# Mutating a minibinder against a BCE-2095-like N-terminal domain

The target is a BCE-2095-like N-terminal domain-containing protein from Candidatus Omnitrophota.

Target sequence: MENKKEEITFYEELIKDNPDFIQALIVLAELYTHNGLYEKGLKIDKRLSEIKPYDPIVHYNLACSFSLTGNLDDSLRALKKAVLLGYGDFEYILEDEDLSNLRRTDDFKTLFSKLERVR

Starting binder: MSDESSKKEILEKILEAARFVYEREVRNARKSSKNPEERERRIREAEEFLQAVKKAVEEAAKE

Co-folded model of the target and the binder:
């Protein structure tokens, strides 16, 4: 029995009635990602980054969605933005499976090395 | 477990997700918004979201 499909359907219907409820969009994006619907999650995370351009968590989640969909240049750009805006859980950046594709890139290794030096 | 208990569990998880996001948004608005009017708007929007979810869950529970 999988409750996640029913949760997804519930929030999809809620968004139909309330398309600009940021909080519903956040929940739906998390549900899409946890269920492997990465392109749908990416669409919502892009929208959230336009609505909340100064929220470090929004940009972190966008970096995850770009990584999961193979858009690695965009993923790095979003991660840089999250860090500049105040995202500080660097240990989780190294542990988050959603970032595994990004972490293999040389550009990520360079960015992370610089982050450790300015701590 | 495929009956009333399962439906109740799903509805509770829906509400729990909504409350978690609501509380995070209120906290973020209080800490990061410089403009009191923008802060109040963000909190009001979060409250409207939570109320919308509560209404939808109440309707679903009637089925």
């Amino acid at each position: 029995m999988e409750n996640k499909k029913e949760e997804i359907t519930f929030y999809e219907e809620l968004i139909k009635d309330n398309p600009d409820f940021i909080q519903a969009l956040i929940v739906l994006a998390e549900l899409y990602t946890h269920n492997g619907l990465y392109e749908k999650g990416l669409k919502i995370d892009k929208r959230l980054s336009e609505i909340k351009p100064y929220d470090p968590i929004v940009h972190y989640n966008l970096a995850c969605s770009f990584s999961l969909t193979g858009n690695l240049d965009d993923s790095l750009r979003a991660l840089k933005k999250a860090v500049l805006l105040g995202y500080g859980d660097f240990e989780y950046i190294l542990e988050d499976e959603d970032l595994s594709n990004l972490r293999r890139t040389d550009d990520f290794k360079t960015l992370f090395s610089k982050l450790e030096r300015v701590r | 477990m495929s009956d009333e208990s399962s439906k109740k569990e799903i509805l509770e998880k829906i509400l729990e997700a909504a409350r978690f996001v609501y509380e995070r948004e209120v906290r973020n608005a209080r800490k990061s918004s410089k403009n009191p009017e923008e802060r109040e708007r963000r909190i009001r929007e979060a409250e409207e979201f939570l109320q919308a979810v509560k209404k939808a869950v109440e309707e679903a529970a009637k089925e």

All structures and binding effects described here were predicted by computation, and none is an experimental finding.

## Round 1: E25M/A56G

The predicted outcome of E25M/A56G was a loss of affinity relative to the template, the best design so far and here the starting binder. Binder E25, in the first helix, had rested against target Q23, and A56, in the second, against target F10. The variant could not be placed reliably. Methionine gives up a polar end group and glycine tends to weaken helices, so either could have been responsible.

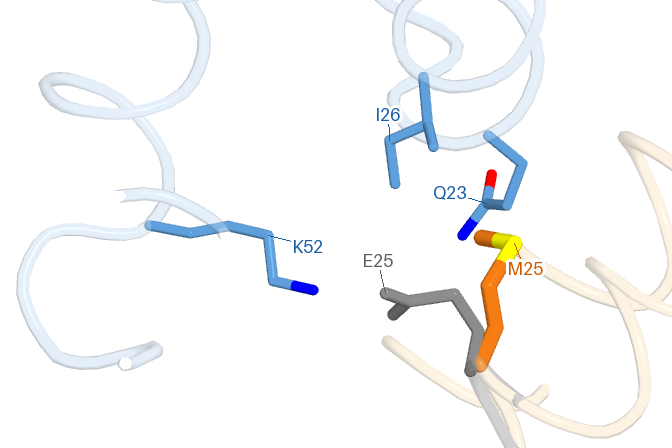
E25M overlaid on the earlier pose near target Q23, I26 and K52, with the old side chain gray, the new one orange and target residues blue. Only one of the repeated predictions is pictured each time, with dashes for its possible hydrogen bonds; the text goes by what most predictions agree on, which may be fewer bonds.

## Round 2: K8A/I10V

Predicted affinity increased following K8A/I10V, and this variant became the template. Position 8 made no stable contact as either residue, while the smaller V10 met target N3 and E6 just as isoleucine had. The contacts did not explain the gain or assign it to either mutation.

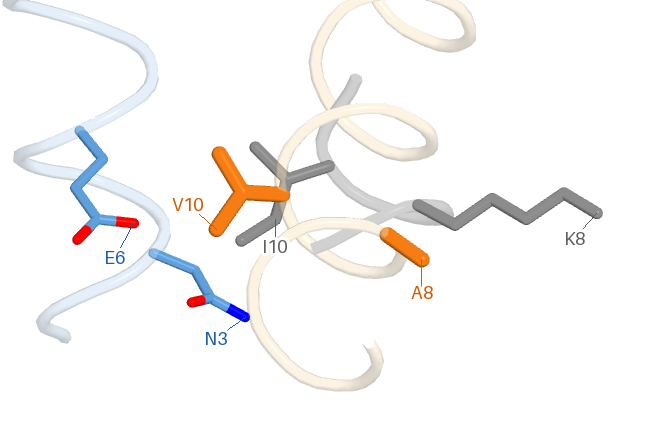
I10V and K8A, shown with target N3 and E6.

## Round 3: E25R

With E25R in place, the binder was predicted to underperform the template by a wide margin. E25 had only brushed target Q23 and I26, yet arginine left no dependable binding arrangement. A longer, positively charged side chain may have been hard to accommodate there.

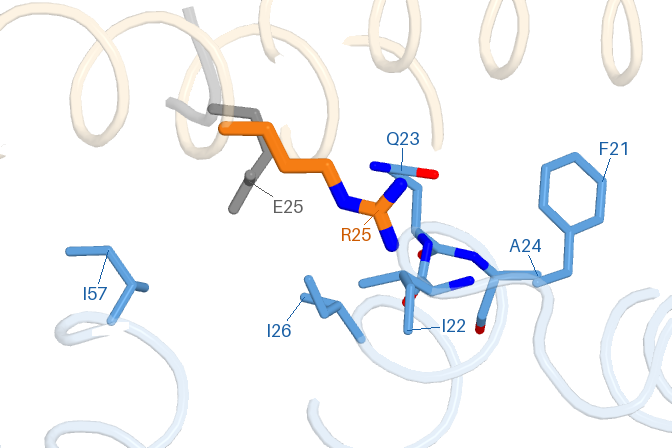
E25R overlaid on the earlier pose, among target F21, I22, Q23, A24, I26 and I57.

## Round 4: F20E

Adding F20E was expected to make binding tighter, and the mutation was carried forward. F20, in the first helix, had grazed target E30, whereas glutamate made no lasting contact. No new interaction accounted for the gain, although a largely exposed position may simply favor a polar residue over an aromatic ring.

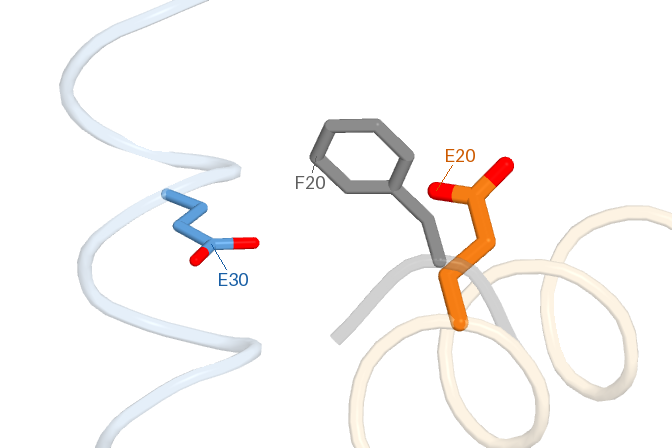
F20E, shown with target E30.

## Round 5: E9M/V21I

For E9M/V21I, the prediction was a large loss of affinity. Position 9 lost only a marginal contact with target N3. V21 had nestled against target Q23, I26 and V27, but the larger isoleucine only skimmed Q23 and V27. The backbone hydrogen bond from binder I14 to target Y11 and the salt bridge from binder R24 to target E30 also disappeared, as did a like-charge approach of binder R42 to target K52. The added bulk may have displaced the helix, though E9M could not be excluded.

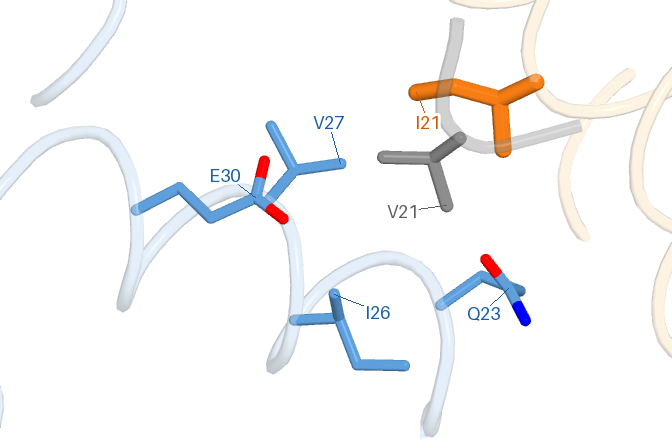
V21I, shown with target Q23, I26, V27 and E30.

## Round 6: I14V/A56E

Modelled affinity was roughly maintained following I14V/A56E, and the template was kept. Like isoleucine, V14 lay against target E7, F10 and Y11 and retained the backbone hydrogen bond to Y11. E56 still contacted target F10. Valine is a shorter branched hydrocarbon than isoleucine, and the site apparently tolerated the difference.

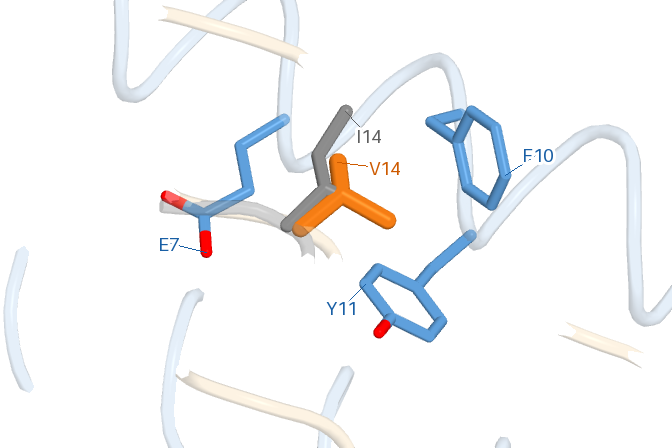
I14V, shown with target E7, F10 and Y11.

## Round 7: V10I/V21T

Carrying V10I/V21T, the binder fell far below the template in predicted affinity. The restored I10 contacted target N3 and E6, as valine had. T21 kept target V27 but lost Q23 and I26. Threonine resembles valine in shape but has a hydroxyl in place of one methyl, probably a poor match for this largely nonpolar patch. The reversal at position 10 may also have contributed.

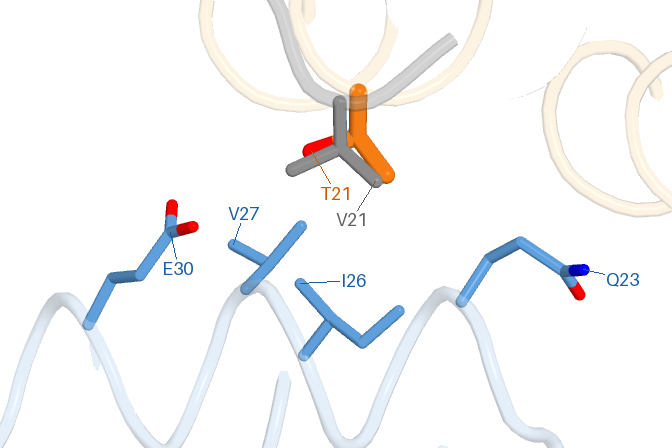
V21T, shown with target Q23, I26, V27 and E30.

## Round 8: K13T/R24I

Introducing K13T/R24I was expected to make binding much weaker. In the first helix, K13 had lain against target E7 and R24 had formed the salt bridge with target E30. The variant had no credible placement. Removing two positive charges that faced acidic residues was a plausible cause, but their shares could not be separated.

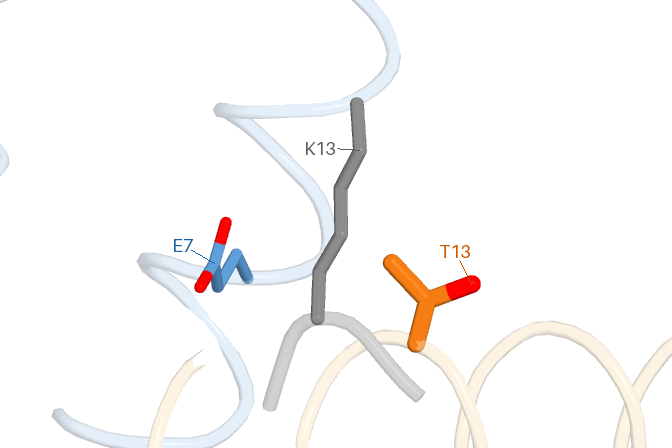
K13T, shown with target E7.

## Round 9: I14K

The computed result of I14K was a steep loss of affinity. I14 had contacted target E7, F10 and Y11, and with lysine the complex could no longer be modelled with confidence. Despite the nearby glutamate, this site probably needed a compact hydrocarbon against its two aromatic rings and could not house a long, charged chain.

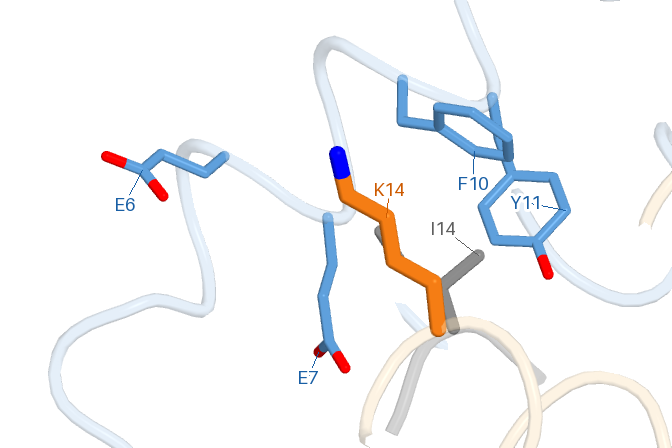
I14K, shown with target E6, E7, F10 and Y11.

## Round 10: K13N/V21T

Predicted affinity decreased following K13N/V21T. The shorter, neutral N13 scarcely reached target E7. This time T21 kept all of valine's partners, target Q23, I26 and V27, and binder S6 gained a hydrogen bond to target N3. Threonine could therefore occupy the site, and the loss may have reflected its polarity, the missing lysine, or both.

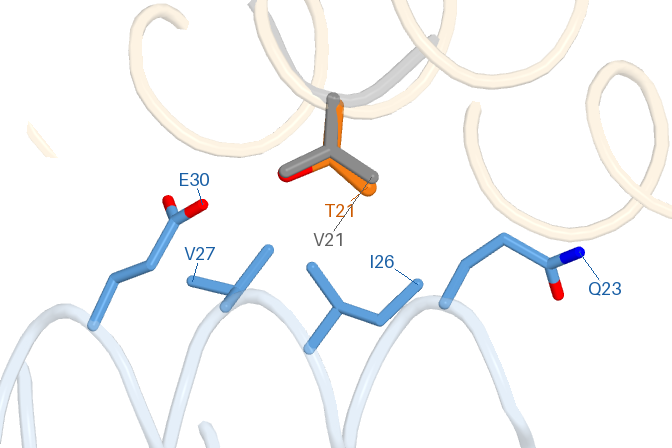
V21T, shown with target Q23, I26, V27 and E30.

## Round 11: K34R

With K34R in place, the binder was predicted to roughly match the template, and the mutation was not retained. Neither lysine nor arginine at this loop position made a persistent contact with the target, consistent with a charge-preserving exchange having little effect.

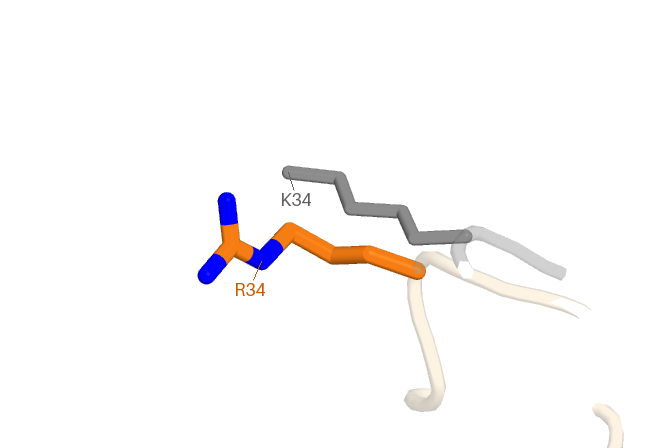
K34R, with no target residue close enough to be drawn.

## Round 12: K13V/R24S

Adding K13V/R24S was expected to weaken binding greatly. The template's K13 contact with target E7 and R24 salt bridge with target E30 gave way to an unresolved pose. As in round 8, short neutral residues had replaced both basic ones, strengthening the inference that at least one of those charges mattered.

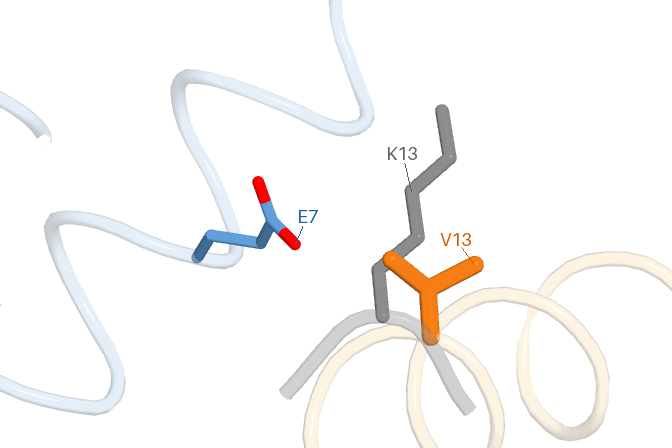
K13V, shown with target E7.

## Round 13: I14F

For I14F, the modelled outcome was a large drop in affinity. Where isoleucine had fitted against target E7, F10 and Y11, phenylalanine yielded no trustworthy arrangement. Hydrophobicity alone was evidently insufficient. Taken with the tolerated valine and the disfavored lysine, this suggested a space suited to a small, branched side chain.

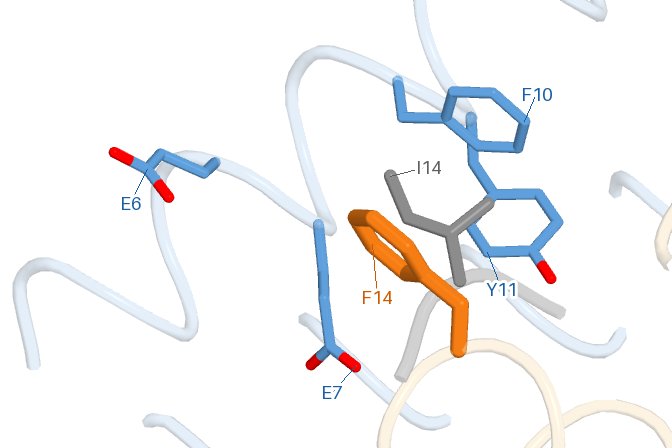
I14F, shown with target E6, E7, F10 and Y11.

## Round 14: N28Y/E45T

Computed affinity declined following N28Y/E45T. Near the end of the first helix, tyrosine turned the faint contact of N28 with target I57 into a fuller one. In the second helix, T45 grazed target Q23 as glutamate had. The contacts did not explain the loss, and the added packing brought no net benefit.

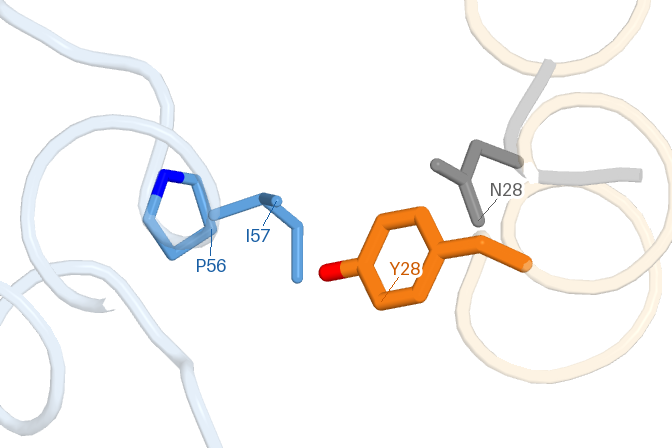
N28Y, shown with target P56 and I57.

## Round 15: E25R

With E25R introduced again, now alongside E20, the binder was predicted to fall far short of the template. E25 had made light contact with target Q23, I26 and K52, and arginine once more left the pose uncertain. Its length, and its positive charge near target K52, may both have counted against it.

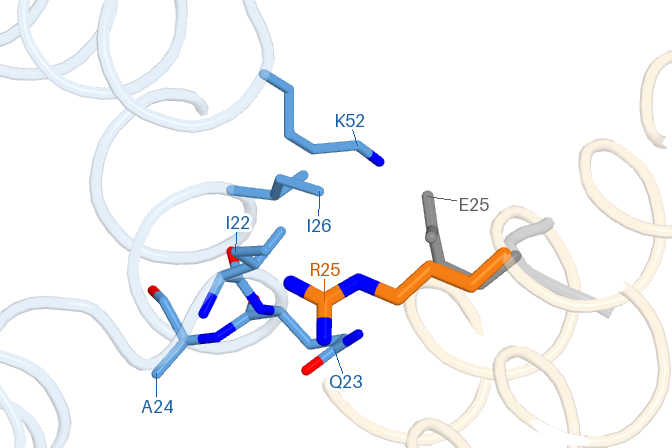
E25R overlaid on the earlier pose, among target I22, Q23, A24, I26 and K52.

## Round 16: E25Q/K34R

Adding E25Q/K34R was expected to make binding much tighter, and the variant became the template. Q25 replaced glutamate's light contacts with a hydrogen bond to target Q23, while R34 just reached target G86. The pose also shifted. Binder A17 gained contact with target L31, V21 with target E30, and R27 formed a salt bridge with target D89. Binder V10, A52 and V53 lost their contacts with target N3, F21 and F10, respectively.

Because K34R alone had changed little, E25Q was the likelier driver, although it was never tried alone. Glutamine keeps glutamate's length but offers a neutral amide that both donates and accepts hydrogen bonds, a combination that methionine and arginine lack.

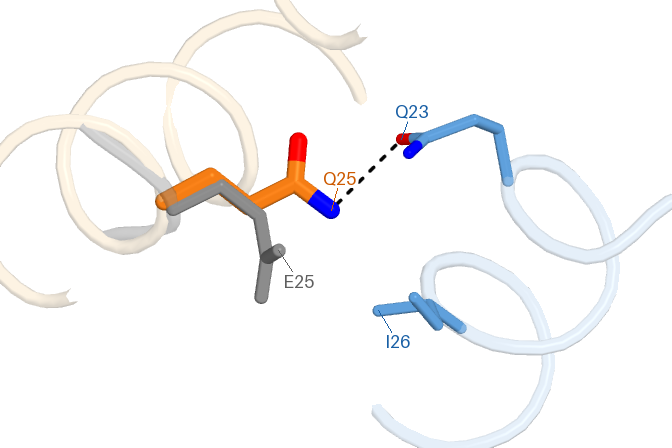
E25Q near target Q23 and I26, with the old binder overlaid on the new pose.

## Round 17: R27L/A56D

The predicted outcome of R27L/A56D was a severe loss of affinity. R27 had paired with target D89 and leaned against target Y92, while A56 had only skimmed target F10. The variant could not be positioned reliably. Leucine cannot form the salt bridge, a likely cost, but aspartate is a poor helix former and may have added to it.

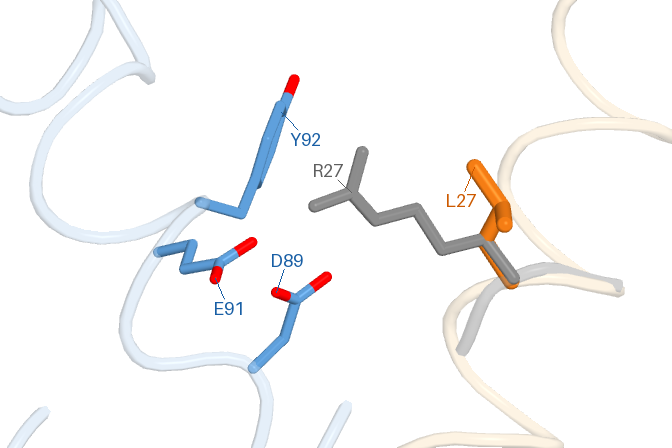
R27L overlaid on the earlier pose, near target D89, E91 and Y92.

## The overall best design

The round 16 variant, K8A/I10V/F20E/E25Q/K34R, was the best overall. It was predicted to bind far better than the starting binder, with a confidently modelled interface.

Final binder: MSDESSKAEVLEKILEAAREVYERQVRNARKSSRNPEERERRIREAEEFLQAVKKAVEEAAKE

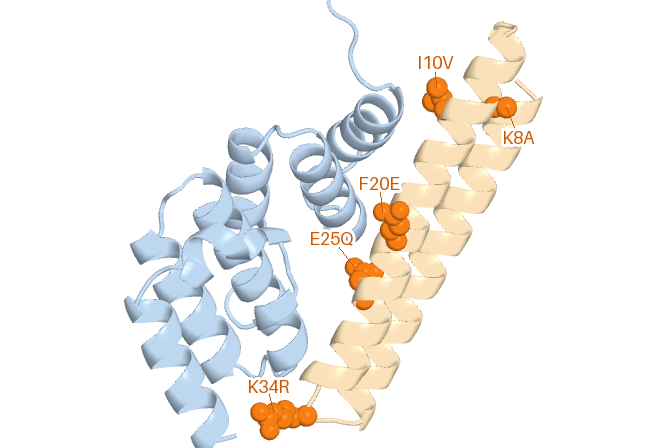
The final complex, with the target pale blue, the binder pale orange and the side chains that differ from the start as orange spheres.

## What this target wants from a binder

The predictions favored a first helix with compact nonpolar side chains at its center: isoleucine or valine at position 14, against target F10 and Y11, and valine at 21, against target V27. At 25 they favored glutamine, hydrogen-bonded to target Q23. Basic binder residues faced the target's acids, with K13 at E7, R24 at E30 and R27 at D89, although none was mutated alone. Binder A17, S32 and F49 also contributed contacts in the final model, but no alternatives were tried.

The predictions disfavored lysine or phenylalanine at 14 and arginine at 25. Variants with isoleucine or threonine at 21, methionine at 25, or neutral replacements for those basic residues also fared worse, always in combination with another mutation.